# Tuning an antibody against a Streptomyces DUF448 protein

The target is a DUF448 domain-containing protein from an unclassified Streptomyces, possibly just one domain of it.

Target sequence: MTISRYCRTCRGMQEFEKLDAAEKAWARAEGGRTYVHDLWRCTAAGCLTYFRIGHINDSGLLPEKFKKEPAADAE

Starting antibody Fv, with heavy (H:) and light (L:) chains each numbered sequentially: VH: EVQLQESGPGLVKPSETLSLTCTVSGFSLTSYDISWVRQPPGKGLEWLGVMDDDGAPYYNSVFKSRLTISKDNSKNQVSLKLSSVTAADTAVYYCARLLDYLDTESYWGQGTLVTVSS VL: DIVLTQSPDSLAVSLGERATINCRASESLSDIGINFLHWFQQKPGQPPKLLIYRASNRASGIPDRFSGSGSRTDFTLTISSLQAEDVAVYYCHQNLSPPLTFGGGTKVEIK

Co-folded model of the target and the binder:
């Protein structure tokens, strides 16, 4: 399930999804956060932008290991 | 079908620790968060905290010093411990899959009354 | 903490008449076109039951007489034609920011 919002990194509207378990574990351990349920990330290939829903100025980048690969010919 | 059921002692002495277990079925604790919510008799709903699907709890700051939430994924169980209880902790205690941001359904246990009395 | 203030505390409505319940949030519950405000119904001896999610969407199995509206800080639950089975306490709930909070409740009775 995704939501649509402007991604400053992509400079356009993109679909965002909730962080997965590994991304949430990173946010707790290295991102300095205790509540991580409200973190959503850009789903565009190669993008690492995430934000906290309801708090648009609370955003950042995931580590490179979480880069999404381009989807194969999916519609 | 999704089910949640609370269990534990219905009577707890003041200053002791309230201990409850939520047993779930029909879904995996590695995929969904479980919240604990309580309701004192005749009063409103009060969120205590949540056990995240990745095993990290988050507590309402009002209770943080006394509250422990833990889980055992293999037993489909989420546990609640509240230490140093007083009469003010008398309530019906619910475990629930509360509504996440894009969810359209919420699932609650039937609740269990815990009375704090000498 | 986001405080939800419901009004009225109690409401008596004749069968078939309209019931209106208000919920006001201490901070905006709207972001990106989503309202993080929900309505639950609770009957005696039962757990809360989801009625309306994200301000205006009826949960599965909820009759058309229940509707929700509002945005930002002001939200309304409406029961267009009260039925006997609608006697309950109604709670608004926000899931935007922890602690997740509930309104104080509105008891609806038949007049």

Every structure and outcome here is a computer prediction, untested at the bench.

## 1. L:L96->F + L:S97->F

Problem: In CDR-L3, L:L96 rests on target I53, while L:S97 grazes target R52 and H55. Which way, if any, does L:L96->F + L:S97->F move predicted binding?

Solution: Downward. The mutant has no reliably modelled pose, so its contacts cannot be read. Adjacent phenyl rings may be too bulky here, but neither swap can be blamed individually. The starting design remains the current lead.

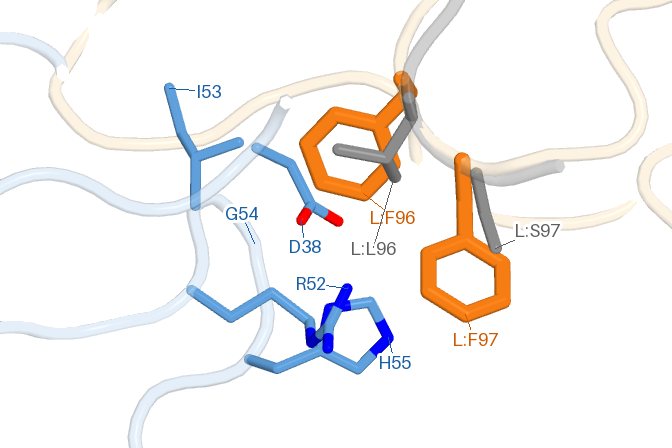
L:L96->F + L:S97->F near target R52, I53 and H55, with old side chains gray, new ones orange and target residues blue. In every panel, a dashed line is a polar contact in that particular model; the text goes by what most predictions agree on, which may be fewer bonds.

## 2. L:S97->D

Problem: L:S97 only skims target R52 and H55. If we introduce L:S97->D alone, does predicted binding go down?

Solution: No, it holds about steady. The aspartate lies against target H55 and hydrogen-bonds to it, but also approaches the negative target D38. Repulsion may cancel the benefit. The current lead stays.

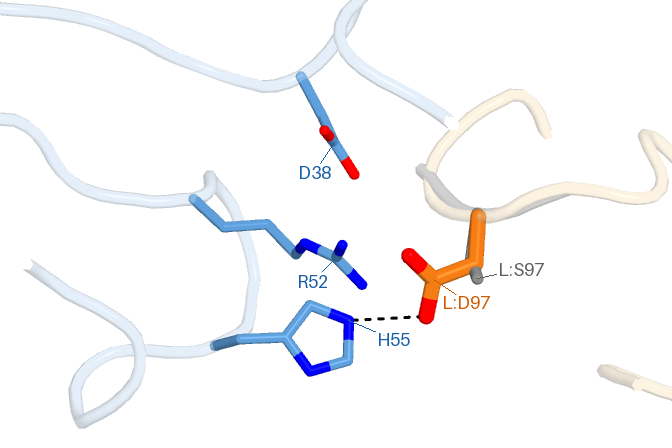
L:S97->D with target D38, R52 and H55.

## 3. H:D33->Y

Problem: H:D33, in CDR-H1, touches target H37 and hydrogen-bonds to it. Is the H:D33->Y mutant expected to keep, gain or lose binding?

Solution: Likely to keep it. Tyrosine gives up the hydrogen bond but still touches H37, while H:Y101 gains contact with H37 and H:D54 with target K24. Extra packing plausibly offsets the lost bond. The swap is not kept.

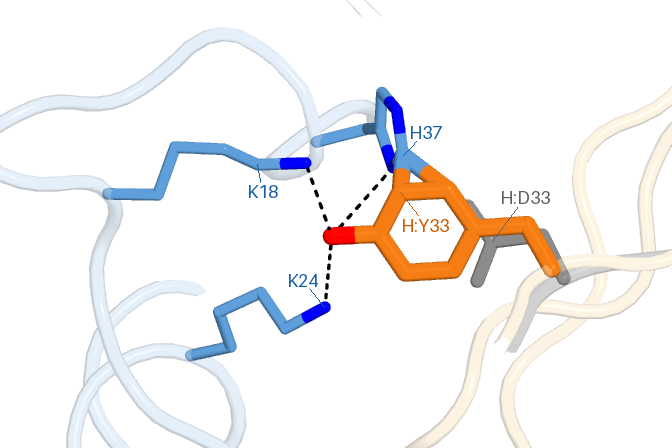
H:D33->Y with target K18, K24 and H37.

## 4. H:D52->H

Problem: H:D52, in CDR-H2, forms salt bridges with K24 and R28 on a target helix, and both touches and hydrogen-bonds to target H37. Would trading the current lead for H:D52->H improve our hit?

Solution: Yes, a predicted improvement. Histidine sits against target Y35 and H37 and hydrogen-bonds to Y35. This position's salt bridges go, as do H:D33's bond to H37, H:A56's contact with R28 and H:Y58's with target T34. A polar ring seems to suit this aromatic loop better than a carboxylate, perhaps because neighboring aspartates already serve the helix. This mutant becomes the current lead.

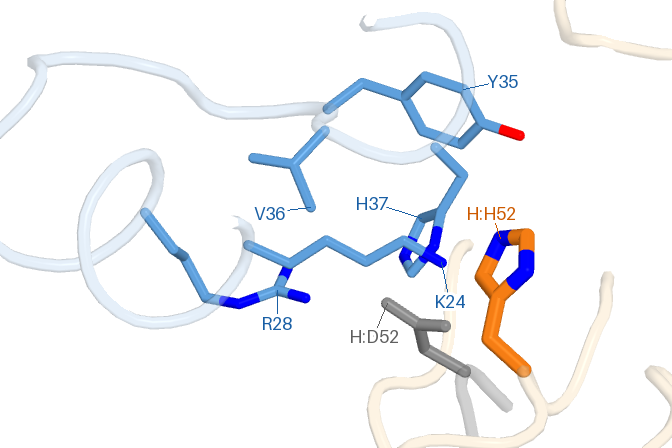
H:D52->H with target K24, R28, Y35 and H37.

## 5. L:P98->Q

Problem: L:P98, in CDR-L3, leans on target Y35. In what direction, if any, does L:P98->Q shift modelled binding?

Solution: Downward. Glutamine keeps the Y35 contact and adds a hydrogen bond to it, so the contacts do not explain the loss. Proline's rigidity may help hold the loop in shape. We keep the proline.

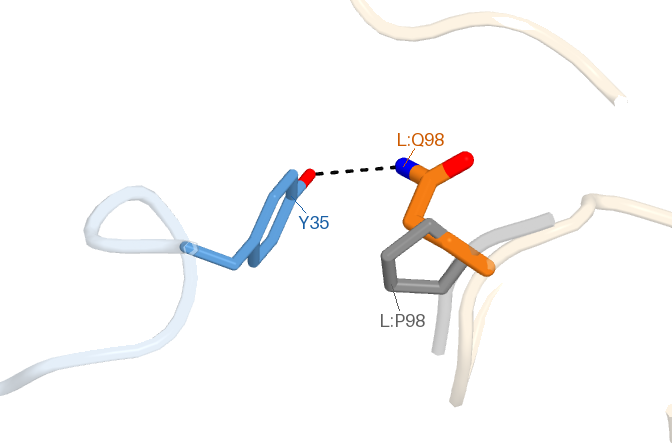
L:P98->Q beside target Y35.

## 6. L:I32->V

Problem: L:I32, in CDR-L1, packs against target I3 and I53. If we trim it with L:I32->V, does predicted binding fall?

Solution: No, it goes up. Valine retains those contacts and also reaches R5 and F51 on the target's strands. Being shorter by a carbon may let it settle more closely into this largely hydrophobic patch. The swap joins the current lead.

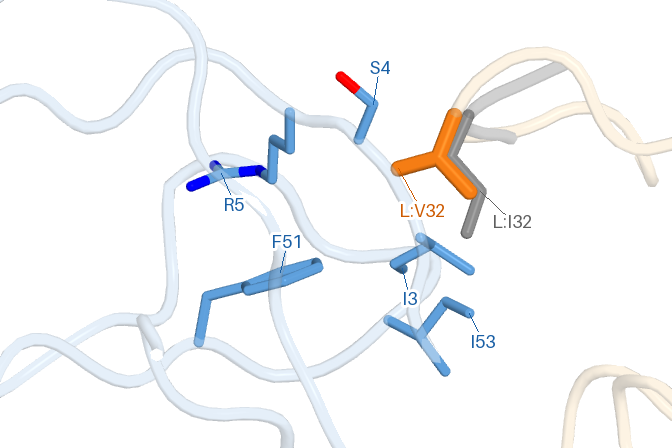
L:I32->V with target I3, R5, F51 and I53.

## 7. L:I34->L

Problem: Further along CDR-L1, L:I34 just brushes target I3. Should we expect L:I34->L to keep, gain or lose binding?

Solution: Likely to gain it. Leucine is just as marginal against I3, but L:D31 now touches target I53. The benefit may be indirect, with the different branching nudging the loop into a better fit. The swap is carried forward.

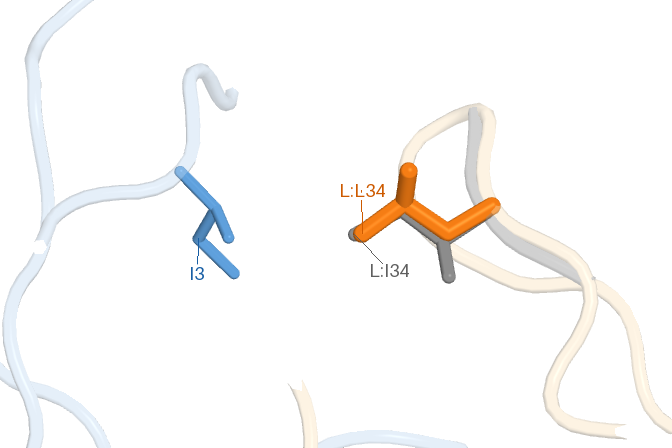
L:I34->L near target I3.

## 8. H:A56->Q

Problem: H:A56, in CDR-H2, now makes only glancing contact with target R28 and H37. Would H:A56->Q improve on the current lead?

Solution: No, it is predicted to be a lateral change. The longer glutamine lies along R28, while H:D53 loses its salt bridge to target K24. These changes may balance out. Alanine stays.

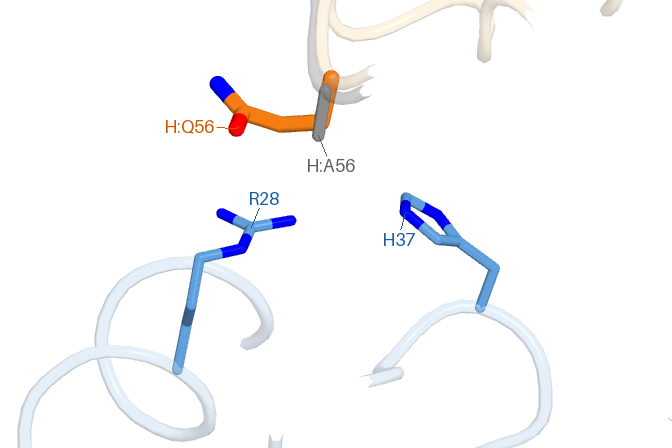
H:A56->Q with target R28 and H37.

## 9. H:H52->D

Problem: H:H52 nestles against target Y35 and H37, hydrogen-bonding to Y35. Where does the reversion H:H52->D take predicted binding?

Solution: Sharply downward. Aspartate recovers its salt bridges to target K24 and R28 and its bond to H37, and the original contacts of H:D33, H:A56 and H:Y58 return. Yet position 52 no longer engages Y35, which apparently matters more than everything regained. Histidine stays.

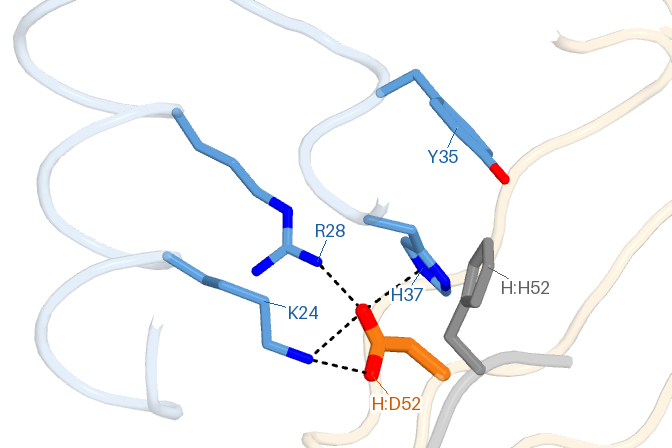
H:H52->D with target K24, R28, Y35 and H37.

## 10. H:I34->V

Problem: H:I34, in CDR-H1, has no consistent contact with the target. If we make H:I34->V, does computed binding drop?

Solution: No, it stays about level. Valine makes no lasting contact either, and L:D31 loses its touch on target I53. A conservative swap away from the interface probably has little to act on. The current lead is unchanged.

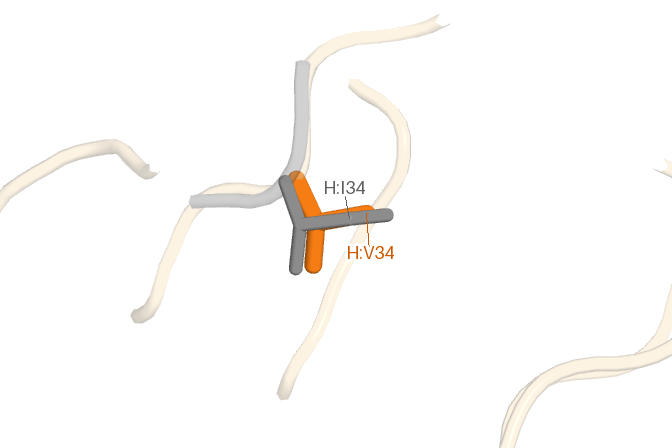
H:I34->V, with no target residue near enough to draw.

## 11. L:D31->Q + L:F36->L

Problem: In CDR-L1, L:D31 touches target I53 and G54 and hydrogen-bonds to the G54 backbone, while L:F36 rests on I53. Is L:D31->Q + L:F36->L expected to keep, gain or lose binding?

Solution: Likely to lose a great deal. Glutamine touches only G54, without the backbone bond, and leucine has no stable target contact. Added packing of H:D100 on target K18 and L:V32 on I53 does not rescue the mutant. A looser hold on the I53 loop is a plausible cause, though either swap could be responsible. Both are dropped.

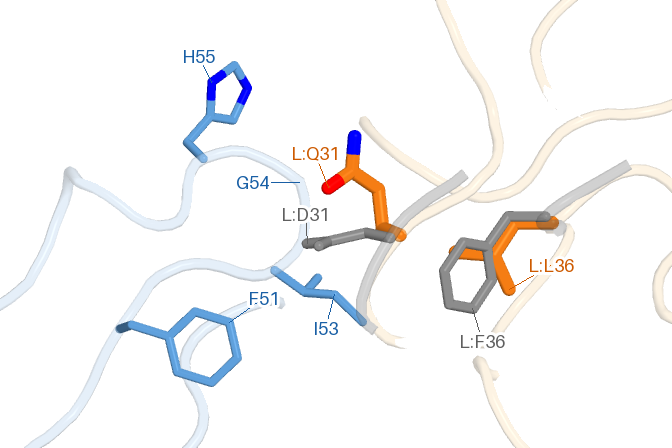
L:D31->Q + L:F36->L with target F51, I53, G54 and H55.

## 12. L:D31->T + L:S97->D

Problem: L:D31 still touches target I53 and G54, bonding to the latter's backbone, and L:S97 now has no persistent target contact. Would switching to L:D31->T + L:S97->D improve our hit?

Solution: Yes, the prediction improves. Threonine sits on I53 and hydrogen-bonds to its backbone, and L:V32 also gains packing there. L:D97 bonds to target H55, again close to the like-charged target D38.

Threonine's hydroxyl and methyl seem well matched to a backbone group beside a greasy side chain. L:S97->D alone was neutral, but in an earlier background, and threonine is never tested alone, so the credit belongs to the pair. Both enter the current lead.

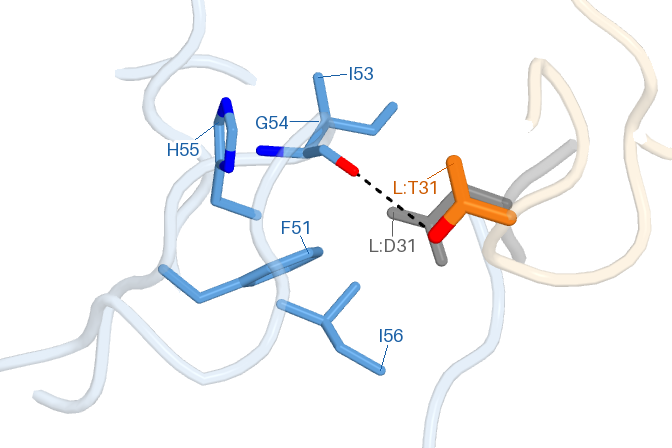
L:D31->T with target F51, I53, G54 and H55.

## 13. H:A56->Q

Problem: H:A56 still only grazes target R28 and H37. With the updated light chain, which way does H:A56->Q move predicted binding?

Solution: Neither way; it stays roughly put. Glutamine again reaches R28, this time without costing a salt bridge, which suggests that the added contact is itself worth little. We retain alanine.

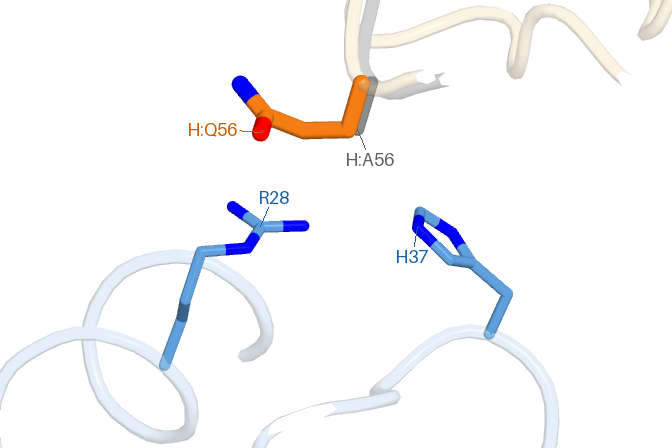
H:A56->Q in the updated design, with target R28 and H37.

## 14. H:H52->S

Problem: H:H52 contacts target Y35 and H37, with a hydrogen bond to Y35. If we introduce H:H52->S, does modelled binding go down?

Solution: Yes, steeply. Serine hydrogen-bonds to target K24 instead, and H:D54 loses its K24 salt bridge while picking up target A21. H:D33 bonds to H37 and H:V50 moves against it, without making up the loss. Like aspartate, serine leaves Y35 unengaged from this position, supporting the idea that the ring matters. The swap is dropped.

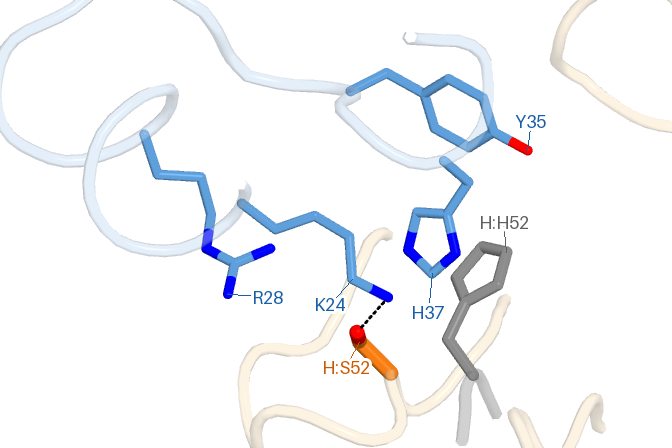
H:H52->S with target K24, R28, Y35 and H37.

## 15. H:I34->V

Problem: H:I34 remains without regular target contact. In this background, is H:I34->V expected to keep, gain or lose binding?

Solution: Likely to keep it. Valine also stays clear of the target, so this position seems to tolerate either side chain. The current lead stands.

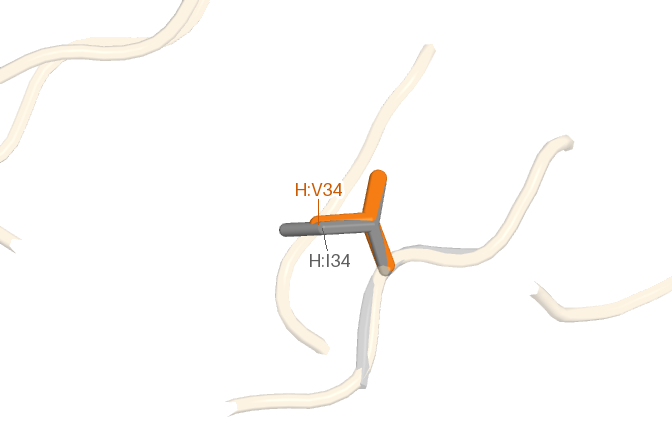
H:I34->V in the updated design, with no target residue close enough to show.

## What this target wants

The best design is mutant 12, carrying H:D52->H + L:D31->T + L:I32->V + L:I34->L + L:S97->D. Its interface is confidently modelled, and it is predicted to bind far better than the start.

Final sequence: VH: EVQLQESGPGLVKPSETLSLTCTVSGFSLTSYDISWVRQPPGKGLEWLGVMHDDGAPYYNSVFKSRLTISKDNSKNQVSLKLSSVTAADTAVYYCARLLDYLDTESYWGQGTLVTVSS VL: DIVLTQSPDSLAVSLGERATINCRASESLSTVGLNFLHWFQQKPGQPPKLLIYRASNRASGIPDRFSGSGSRTDFTLTISSLQAEDVAVYYCHQNLDPPLTFGGGTKVEIK

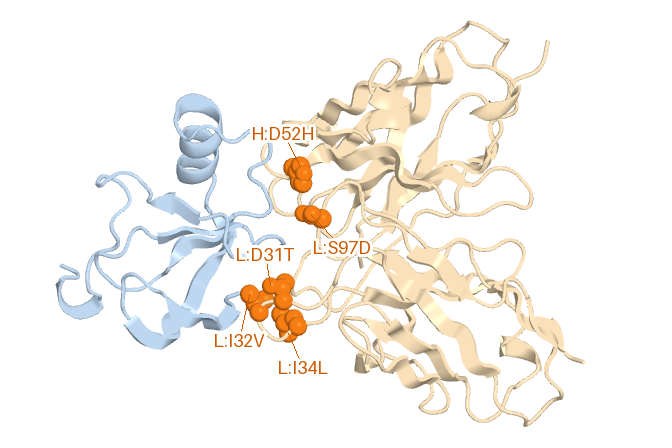
The whole final complex, with the target pale blue, the binder pale orange and side chains that differ from the start as orange spheres.

The predictions favor histidine at H:52, facing target Y35 and H37, with H:Y58 and L:P98 also on Y35. They favor a close fit around target I53: small, polar threonine at L:31 bonding to the backbone, and compact, hydrophobic valine at L:32, supported by L:F36 and L:L96. Leucine is preferred at L:34, probably for loop shape. L:D97 reaches target H55, but helps only in the mutant that also carries L:T31.

Other contacts persist without being tested by swaps. H:Y101 covers target D38, W40 and I53, and H:L102 covers target M1, I3 and W40. The acidic H:D53, H:D54 and H:D100 meet the target's basic K24, R28 and K18 between them.

The predictions argue against aspartate or serine at H:52, glutamine at L:98, paired phenylalanines at L:96 and L:97, and L:D31->Q combined with L:F36->L. Above all, they favor side chains that fit around target Y35 and I53 over simply adding salt bridges or hydrogen bonds.